# Substitutions in a minibinder against a Pseudomonas ApeA domain protein

The target was an ApeA N-terminal domain-containing protein from a Pseudomonas strain, or possibly just one domain of that protein. The site was largely helical and combined residues near the N-terminus with others from the C-terminal third of the chain.

Target sequence: MIDDFKRYLEHMPIKSDVSLSVLKGHLLIEELIWSLIRSKVVSSSELEKTRFSFEQLTYLARALSGDSGDSWVWDSVKKLNRIRNLLAHRLEPKNLNVKLSELYISIQKGLSEEKEISSIALVGELHWYLGALYLSLSARLHVKPKTLLGMSPEELAKIVLNE

The starting minibinder, 63 residues long: MEELYAIIFKRAFRSGDNMLKILEESLANLVEYLEENGLEEDAKEAKELYEFVKKKREKEEKK

Modelled complex:
């Protein structure tokens, strides 16, 4: 919750190279996924006796959270994982910029569908898109729909952002 | 509160270069709003995050 906010800001530099940003973003997302899995299973120590691929972990988390429908968040997580794997096997992957653009488009389109941003700022840095993805995943995995002072989170955000 | 923080963070990201300043300002507004409405535990949590963001912004501006 607040710890996810602090962990992202603590570990993701605002200016960094692509490889480091992808690696850290992937590690942060994997941490979220494991945090959910540990909270939902009776014995996480039994699961930790074997290896799961990142992809297997995402489907386990989707099953345990009840978030089984198609989602731009999970599609974007899959795209990020493919980019991280590409970087792990090659020093200079040929199509890295294409894969990054596909990731950015997926995140931008998803955020537009949720009406959280306009389609204006398509040019952003990797850490901006990774932050949006990380926090969108965190919200989906820890979602407790609540009103505060009779207001939705969106209404409160408008007040504190002076919108 | 988790959903609220996510929205604030994503809107600050939209601002670009002033991200940390926008986060700091919105969190300060949130702390004040929560205190004025008697939500003291939520305000304490928001203040902790506010101070973390402020410290990070100050460190970044000194570099």
């Amino acid at each position: 919750m607040i710890d996810d906010f602090k962990r992202y800001l603590e570990h993701m530099p605002i200016k960094s190279d692509v490889s480091l940003s992808v690696l850290k973003g992937h590690l942060l997302i994997e941490e979220l996924i494991w945090s959910l899995i540990r909270s939902k299973v009776v014995s996480s120590s039994e699961l930790e006796k074997t290896r799961f691929s990142f992809e297997q972990l995402t489907y386990l988390a989707r099953a345990l959270s009840g978030d089984s429908g198609d989602s731009w968040v999970w599609d974007s997580v899959k795209k990020l994982n493919r980019i991280r794997n590409l970087l792990a096997h090659r020093l200079e992957p040929k199509n890295l910029n294409v894969k990054l653009s596909e990731l950015y488009i997926s995140i931008q389109k998803g955020l537009s569908e949720e009406k959280e941003i306009s389609s204006i700022a398509l040019v952003g840095e990797l850490h901006w898109y990774l932050g949006a993805l990380y926090l969108s995943l965190s919200a989906r995995l820890h979602v407790k729909p609540k009103t505060l002072l009779g207001m939705s989170p969106e209404e409160l955000a408008k007040i504190v952002l002076n919108e | 509160m988790e959903e609220l923080y996510a929205i604030i963070f994503k809107r600050a990201f939209r601002s670009g270069d002033n991200m940390l300043k926008i986060l700091e300002e919105s969190l300060a507004n949130l702390v004040e709003y929560l205190e004025e409405n008697g939500l003291e535990e939520d305000a304490k949590e928001a203040k902790e995050l506010y101070e973390f963001v402020k410290k990070k912004r100050e460190k970044e501006e000194k570099k």

All structures and binding outcomes here were computed, and none was measured in an assay. In each round a script made substitutions in the parent sequence, meaning the best design up to that point.

## Round 1: E2S/F9W/S15P

E2S/F9W/S15P changed two positions in the binder's first helix and one in the following loop. The starting design could not be placed reliably on the target, so the old residues' contacts were unknown. The set was a predicted gain for binding and became the parent sequence.

Binder Trp9 lay among target Phe5, Tyr8, Leu9, His127, Trp128, Gly131, Ala132 and Leu135, and hydrogen-bonded to Trp128. Binder Ser2 grazed target Met1, while Pro15 had no lasting partner. The large indole plausibly supplied an anchor, although it was not tested alone.

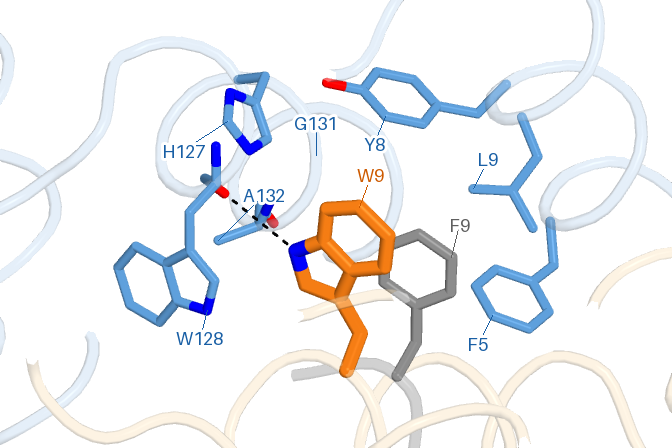
F9W, with the old side chain gray, the new one orange, and target residues including Phe5, Tyr8 and Trp128 blue. Only one of the repeated predictions is pictured each time, with dashes for its possible hydrogen bonds; the text follows the consensus of the predictions, so the two can differ.

## Round 2: L23F/Y33M/E48D

Before these substitutions, binder Leu23 rested on target Phe5, Tyr33 on Leu149, Met151, Leu156 and Ile159, and Glu48 just reached Lys6. With L23F/Y33M/E48D made, predicted binding was comparable, and the parent sequence stayed.

Binder Phe23 kept the same partner, Met33 held only target Leu149 and Leu156, and Asp48 formed a salt bridge with Lys6. Gains and losses may have cancelled.

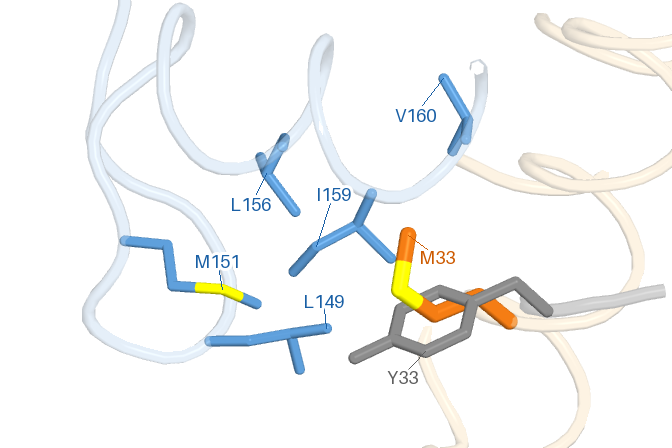
Y33M beside target Leu149, Met151, Leu156 and Ile159.

## Round 3: E3K/A12Y/L39F

Binder Glu3 had touched target Pro153, Leu39 had lain against Leu148 and Leu149, and Ala12 had no regular contact. In this model, E3K/A12Y/L39F appeared to leave the binder worse at binding, and it was discarded.

The variant had no dependable placement, so contacts could not explain the result. Either the charge reversal or the added aromatic bulk might have been responsible.

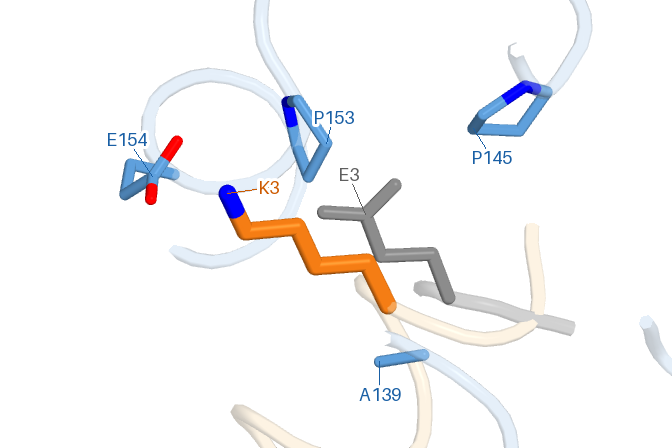
E3K with target Ala139, Pro145, Pro153 and Glu154.

## Round 4: K10R

Binder Lys10 leaned on target Leu111 and hydrogen-bonded to Ser136. K10R was computed to be binding-neutral and was not kept.

Arg10 retained target Leu111 and formed salt bridges with Glu114 and Glu154. Such ion pairs may have brought little net benefit, because pairing charges costs them some of their hydration.

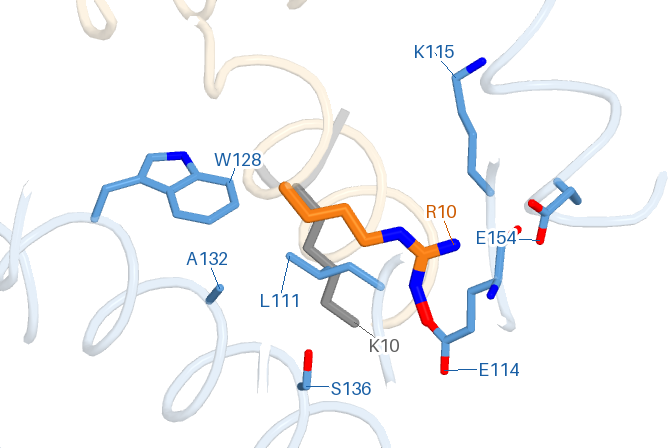
K10R among target Leu111, Glu114, Ser136 and Glu154.

## Round 5: L34F/N37D/V53Y

Binder Leu34 and Val53 only brushed target Leu148 and Leu9, respectively, while Asn37 sat against Leu149. With L34F/N37D/V53Y made, binding was expected to be poorer, so the parent sequence stood.

No convincing complex emerged. Larger rings could have disturbed the binder's own helix packing, or a carboxylate could have been unwelcome beside a leucine.

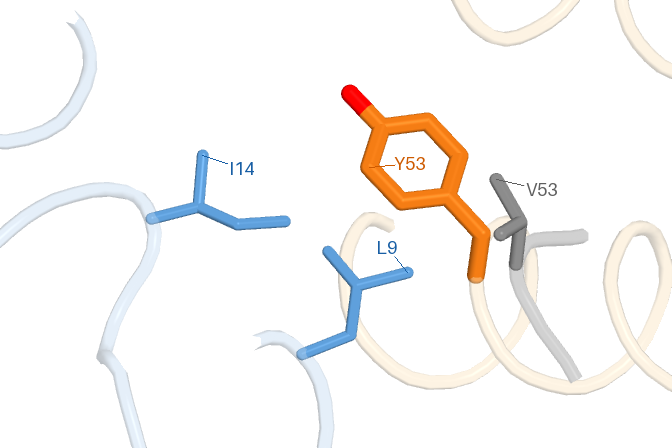
V53Y near target Leu9 and Ile14.

## Round 6: W9E/K10E/M19K

Binder Trp9 occupied its aromatic pocket, Lys10 met target Leu111 and Ser136, and Met19 lay on target Trp128. The model suggested that W9E/K10E/M19K left the binder worse at binding, and the set was dropped.

The binder no longer had a well-defined position. Burying a charge in place of the indole seemed the likeliest cause, though the other substitutions could have contributed.

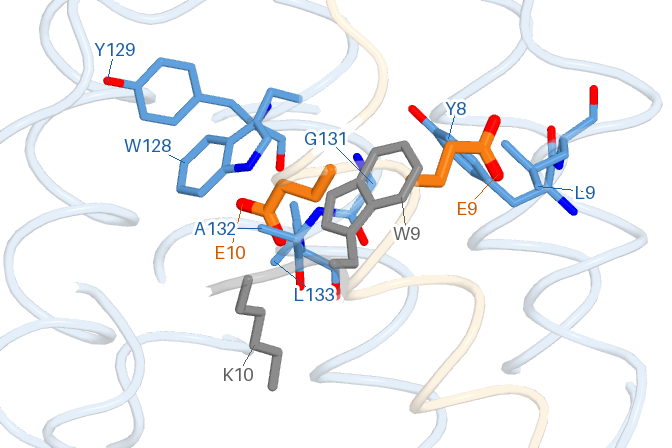
W9E and K10E, overlaid on the parent's pose, with target Tyr8, Leu9, Trp128 and Ala132.

## Round 7: L4V/F13H

Binder Leu4, in the first helix, contacted target Leu156 and Ala157, and the loop residue Phe13 contacted target Leu122 and Trp128. L4V/F13H was neutral for predicted binding and was not carried forward.

Val4 met target Pro153 and Leu156, and His13 kept both partners of the phenylalanine. An aliphatic group and a flat ring apparently still served at these positions.

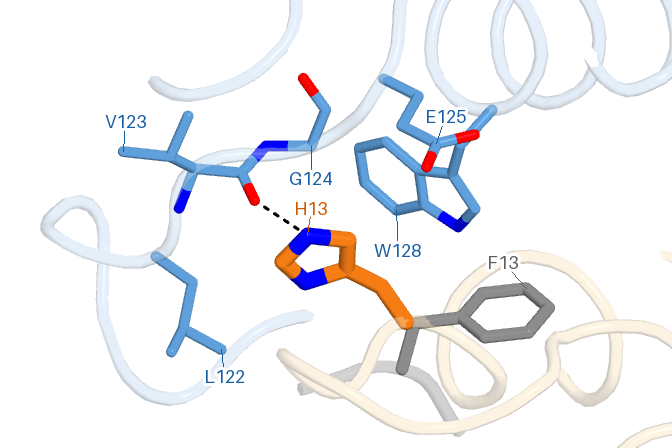
F13H beside target Leu122, Glu125 and Trp128.

## Round 8: R14P/M19Q

Binder Arg14, in the loop, had no persistent contact, and Met19, in the second helix, rested on target Trp128. With R14P/M19Q made, binding was predicted to be far better, and this became the parent sequence.

Pro14 only skimmed target Ala121, and Gln19 stayed on Trp128. Nearby, binder Lys10 gained a salt bridge to target Glu114 and packing against Ala132, while Phe13 reached Leu111. Proline may have stiffened the loop and positioned its neighbours, but its effect was not separated from the glutamine's.

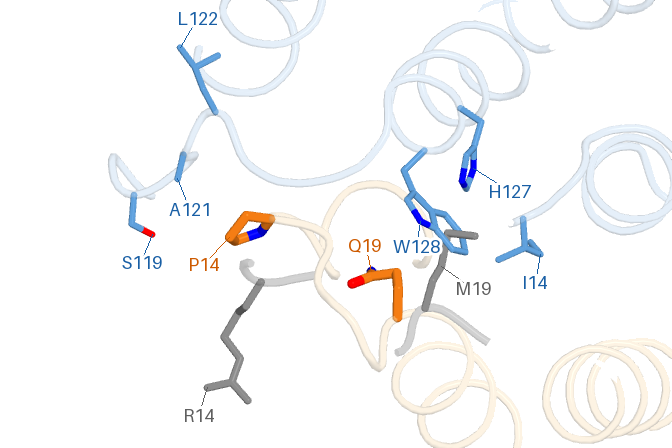
M19Q and R14P with target Ile14, Ala121, His127 and Trp128.

## Round 9: K10Y/R11Q/Y33V

Binder Lys10 and Arg11 formed salt bridges with target Glu114 and Glu163, respectively, and Tyr33 covered the hydrophobic patch around target Leu156. In this model, K10Y/R11Q/Y33V appeared to leave the binder far worse at binding, and it was rejected.

Tyr10 still met target Leu111 and Ser136, and Gln11 still met Leu161, but both salt bridges were gone. Val33 scarcely reached its patch, and binder Phe13 lost much of its packing. Any of these losses could have mattered.

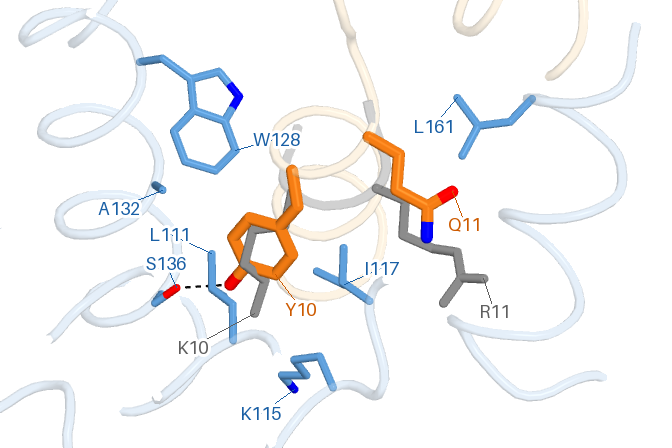
K10Y and R11Q among target Leu111, Lys115, Ser136 and Leu161.

## Round 10: F13K

Binder Phe13 was nestled against target Leu111, Trp128, Tyr129 and Ala132. F13K alone was a large loss for predicted binding and was not kept.

Lys13 found no stable partner, binder Pro15 left target Trp128 and Tyr129, and binder Lys10 lost its salt bridge. Since histidine had been tolerated in an earlier background, this surface probably preferred a ring to a flexible, charged chain.

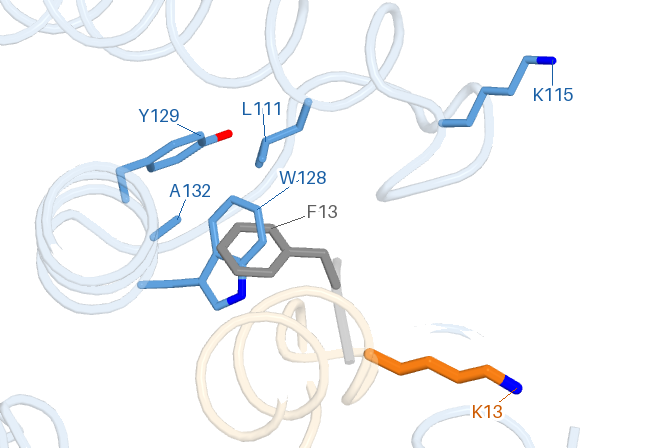
F13K with target Leu111, Trp128, Tyr129 and Ala132.

## Round 11: L4I/S26M

Binder Leu4 touched target Pro153, Leu156 and Ala157, while Ser26, in the second helix, hardly reached Val160 and Leu161. With L4I/S26M made, binding was expected to be better, and both entered the parent sequence.

Ile4 kept target Leu156 and Ala157, and Met26 settled against Leu161. Binder Tyr33 gained target Val160, although Asn29 lost its hydrogen bond there. Better hydrophobic coverage of the target's C-terminal helix was a reasonable explanation for the pair's effect.

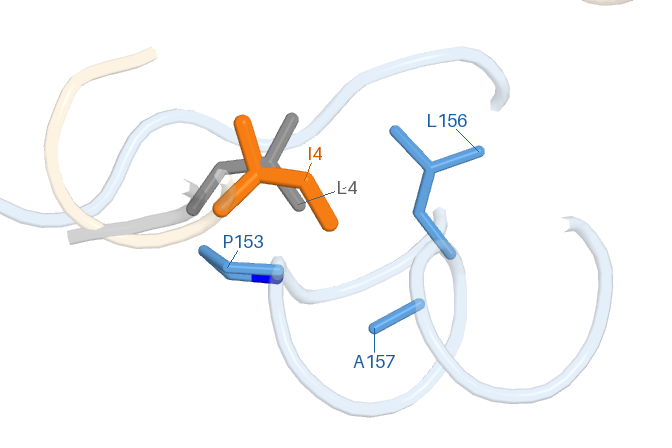
L4I beside target Pro153, Leu156 and Ala157.

## Round 12: R11N/L34A

Binder Arg11 lay along target Leu161 and paired with Glu163, whereas Leu34 had only glancing contact with Leu148. As modelled, R11N/L34A left the binder much worse at binding, and the parent sequence was retained.

Asn11 lacked the salt bridge and merely brushed target Ala157 and Leu161, while Ala34 still grazed Leu148. Losing arginine's reach and charge would also fit round 9, but the alanine might have weakened the binder's core.

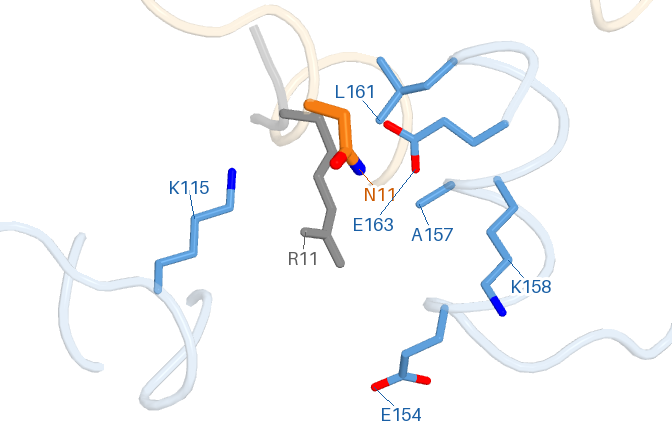
R11N with target Ala157, Leu161 and Glu163.

## Round 13: I7T

Binder Ile7, in the first helix, pressed against target Pro153, Glu154 and Ala157. I7T was a large computed loss for binding and was discarded.

The binder shifted, leaving Thr7 on target Leu156. Binder Glu3 lost target Pro153, Ile4 lost Ala157, and Lys10 lost its bridge to Glu114. The smaller, more polar side chain probably could not hold the helix in the same seat.

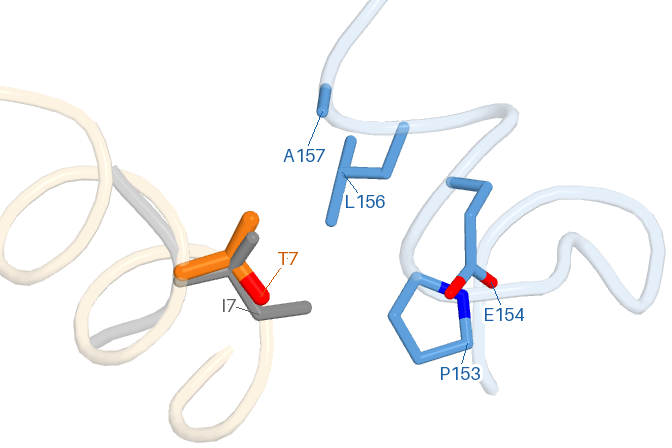
I7T among target Pro153, Glu154, Leu156 and Ala157.

## Round 14: A6V

Binder Ala6 touched target Leu135, which also lined the pocket for binder Trp9. With A6V made, predicted binding was better, and the valine joined the parent sequence.

Val6 stayed on Leu135 as the binder moved. Binder Ser2 gained target Ala139, Ile4 gained Val160 and Tyr5 gained Met1, while some earlier contacts, including Glu3 with target Pro153, disappeared. The extra methyl groups seemed to favor a different, snugger seating of the first helix.

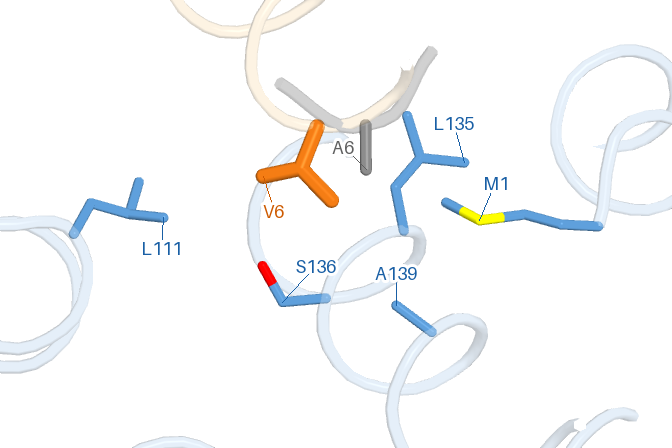
A6V with target Met1, Leu135, Ser136 and Ala139.

## Round 15: L49M

Binder Leu49, in the third helix, sat against target Ile2, Phe5 and Lys6. In this model, L49M appeared to leave the binder far worse at binding, and it was not adopted.

Met49 had the same partners, so its own contacts did not explain the drop. However, binder Leu23 lost target Phe5 and Glu48 lost Ile2, suggesting that leucine's branched shape had supported the surrounding packing.

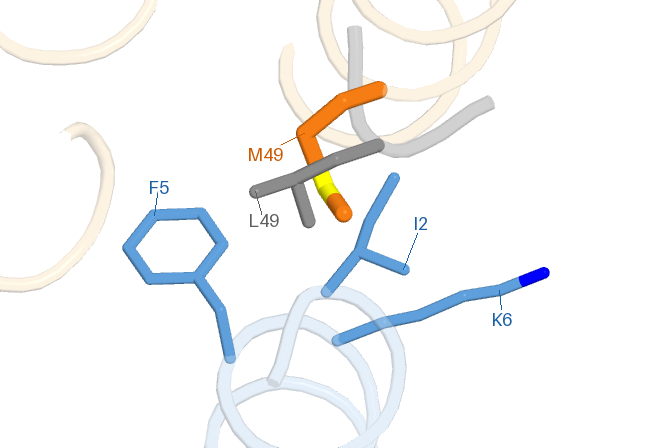
L49M beside target Ile2, Phe5 and Lys6.

## Round 16: L23F/N29K

Binder Leu23 touched target Phe5. Asn29 lay against target Val160 and Asn162, and by now had recovered its hydrogen bond to the Val160 backbone. L23F/N29K was a large predicted loss for binding and was dropped.

The binder shifted, with Phe23 still on target Phe5 but Lys29 only skimming Val160. L23F had been tolerated in round 2, which cast suspicion on the lysine, although the background differed.

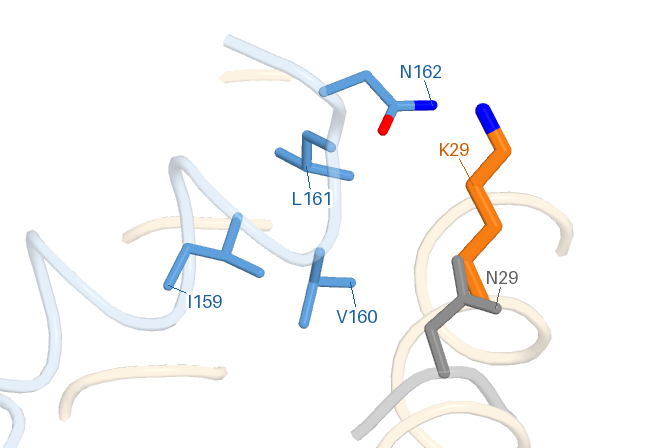
N29K with target Ile159, Val160, Leu161 and Asn162.

## Round 17: F52V

Binder Phe52, in the third helix, spanned target Lys6, Leu9 and Glu10. With F52V made, binding was expected to be far poorer, and the parent sequence stayed.

Val52 kept target Lys6 and Leu9 but missed Glu10, and binder Glu48 lost target Ile2. Valine was presumably too small to cover successive turns of the target helix as the ring had.

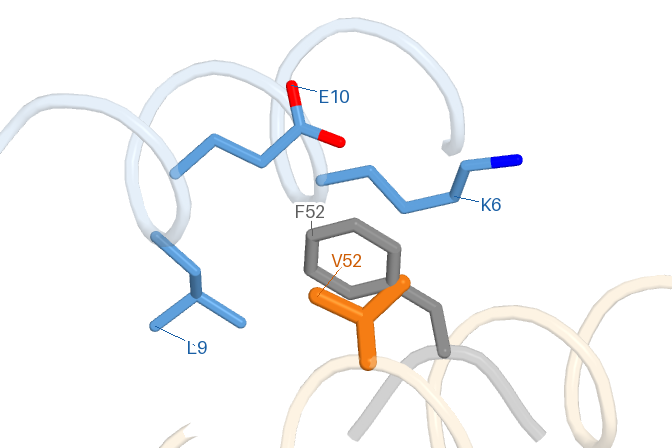
F52V beside target Lys6, Leu9 and Glu10.

## Round 18: I4N/W9L

Binder Ile4 rested on target Leu156 and Val160, and Trp9 filled its pocket, hydrogen-bonded to target Trp128. In the model, I4N/W9L left the binder far worse at binding, and it was rejected.

The variant could not be positioned with confidence. Asparagine brought polarity to a hydrophobic contact, and leucine lacked the indole's breadth and ring NH, so either might have been responsible.

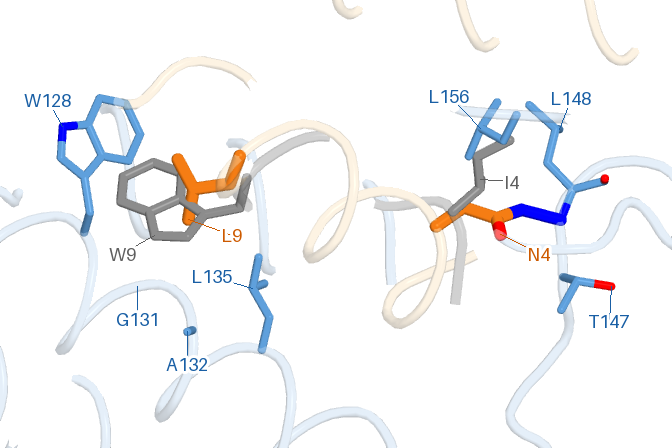
W9L and I4N with target Trp128, Ala132, Leu135 and Leu156.

## What the target wanted from a binder

The best design came from round 14 and carried E2S/L4I/A6V/F9W/R14P/S15P/M19Q/S26M. Its interface was confidently modelled, and its predicted binding was far better than that of the start.

Final sequence: MSEIYVIIWKRAFPPGDNQLKILEEMLANLVEYLEENGLEEDAKEAKELYEFVKKKREKEEKK

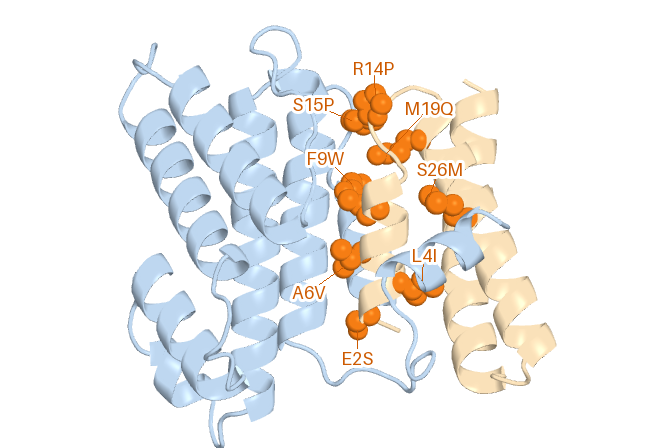
The whole final complex, with the target pale blue, the binder pale orange and side chains that differ from the start as orange spheres.

The predictions favored a largely hydrophobic face on the first helix, with binder Trp9 between target Phe5, Trp128 and Leu135, Val6 on Leu135, and Ile4 and Ile7 around Leu156. Long, basic side chains at binder positions 10 and 11 accompanied the better designs, though their charges were only removed alongside other substitutions. In the loop, the predictions favored a ring at position 13 against target Trp128, and both prolines arrived in improving combinations.

On the second helix, the favored design used Met26, Asn29 and Tyr33 to cover target Ile159 through Asn162. On the third, the predictions preferred branched Leu49 and aromatic Phe52 against the target's N-terminal helix.

The clearest things to avoid, each a large predicted loss alone, were a small polar residue at binder position 7, lysine at 13, methionine at 49 and a short side chain at 52. Both combinations that replaced Trp9 were also disfavored, and extra salt bridges from position 10 brought no predicted gain by themselves.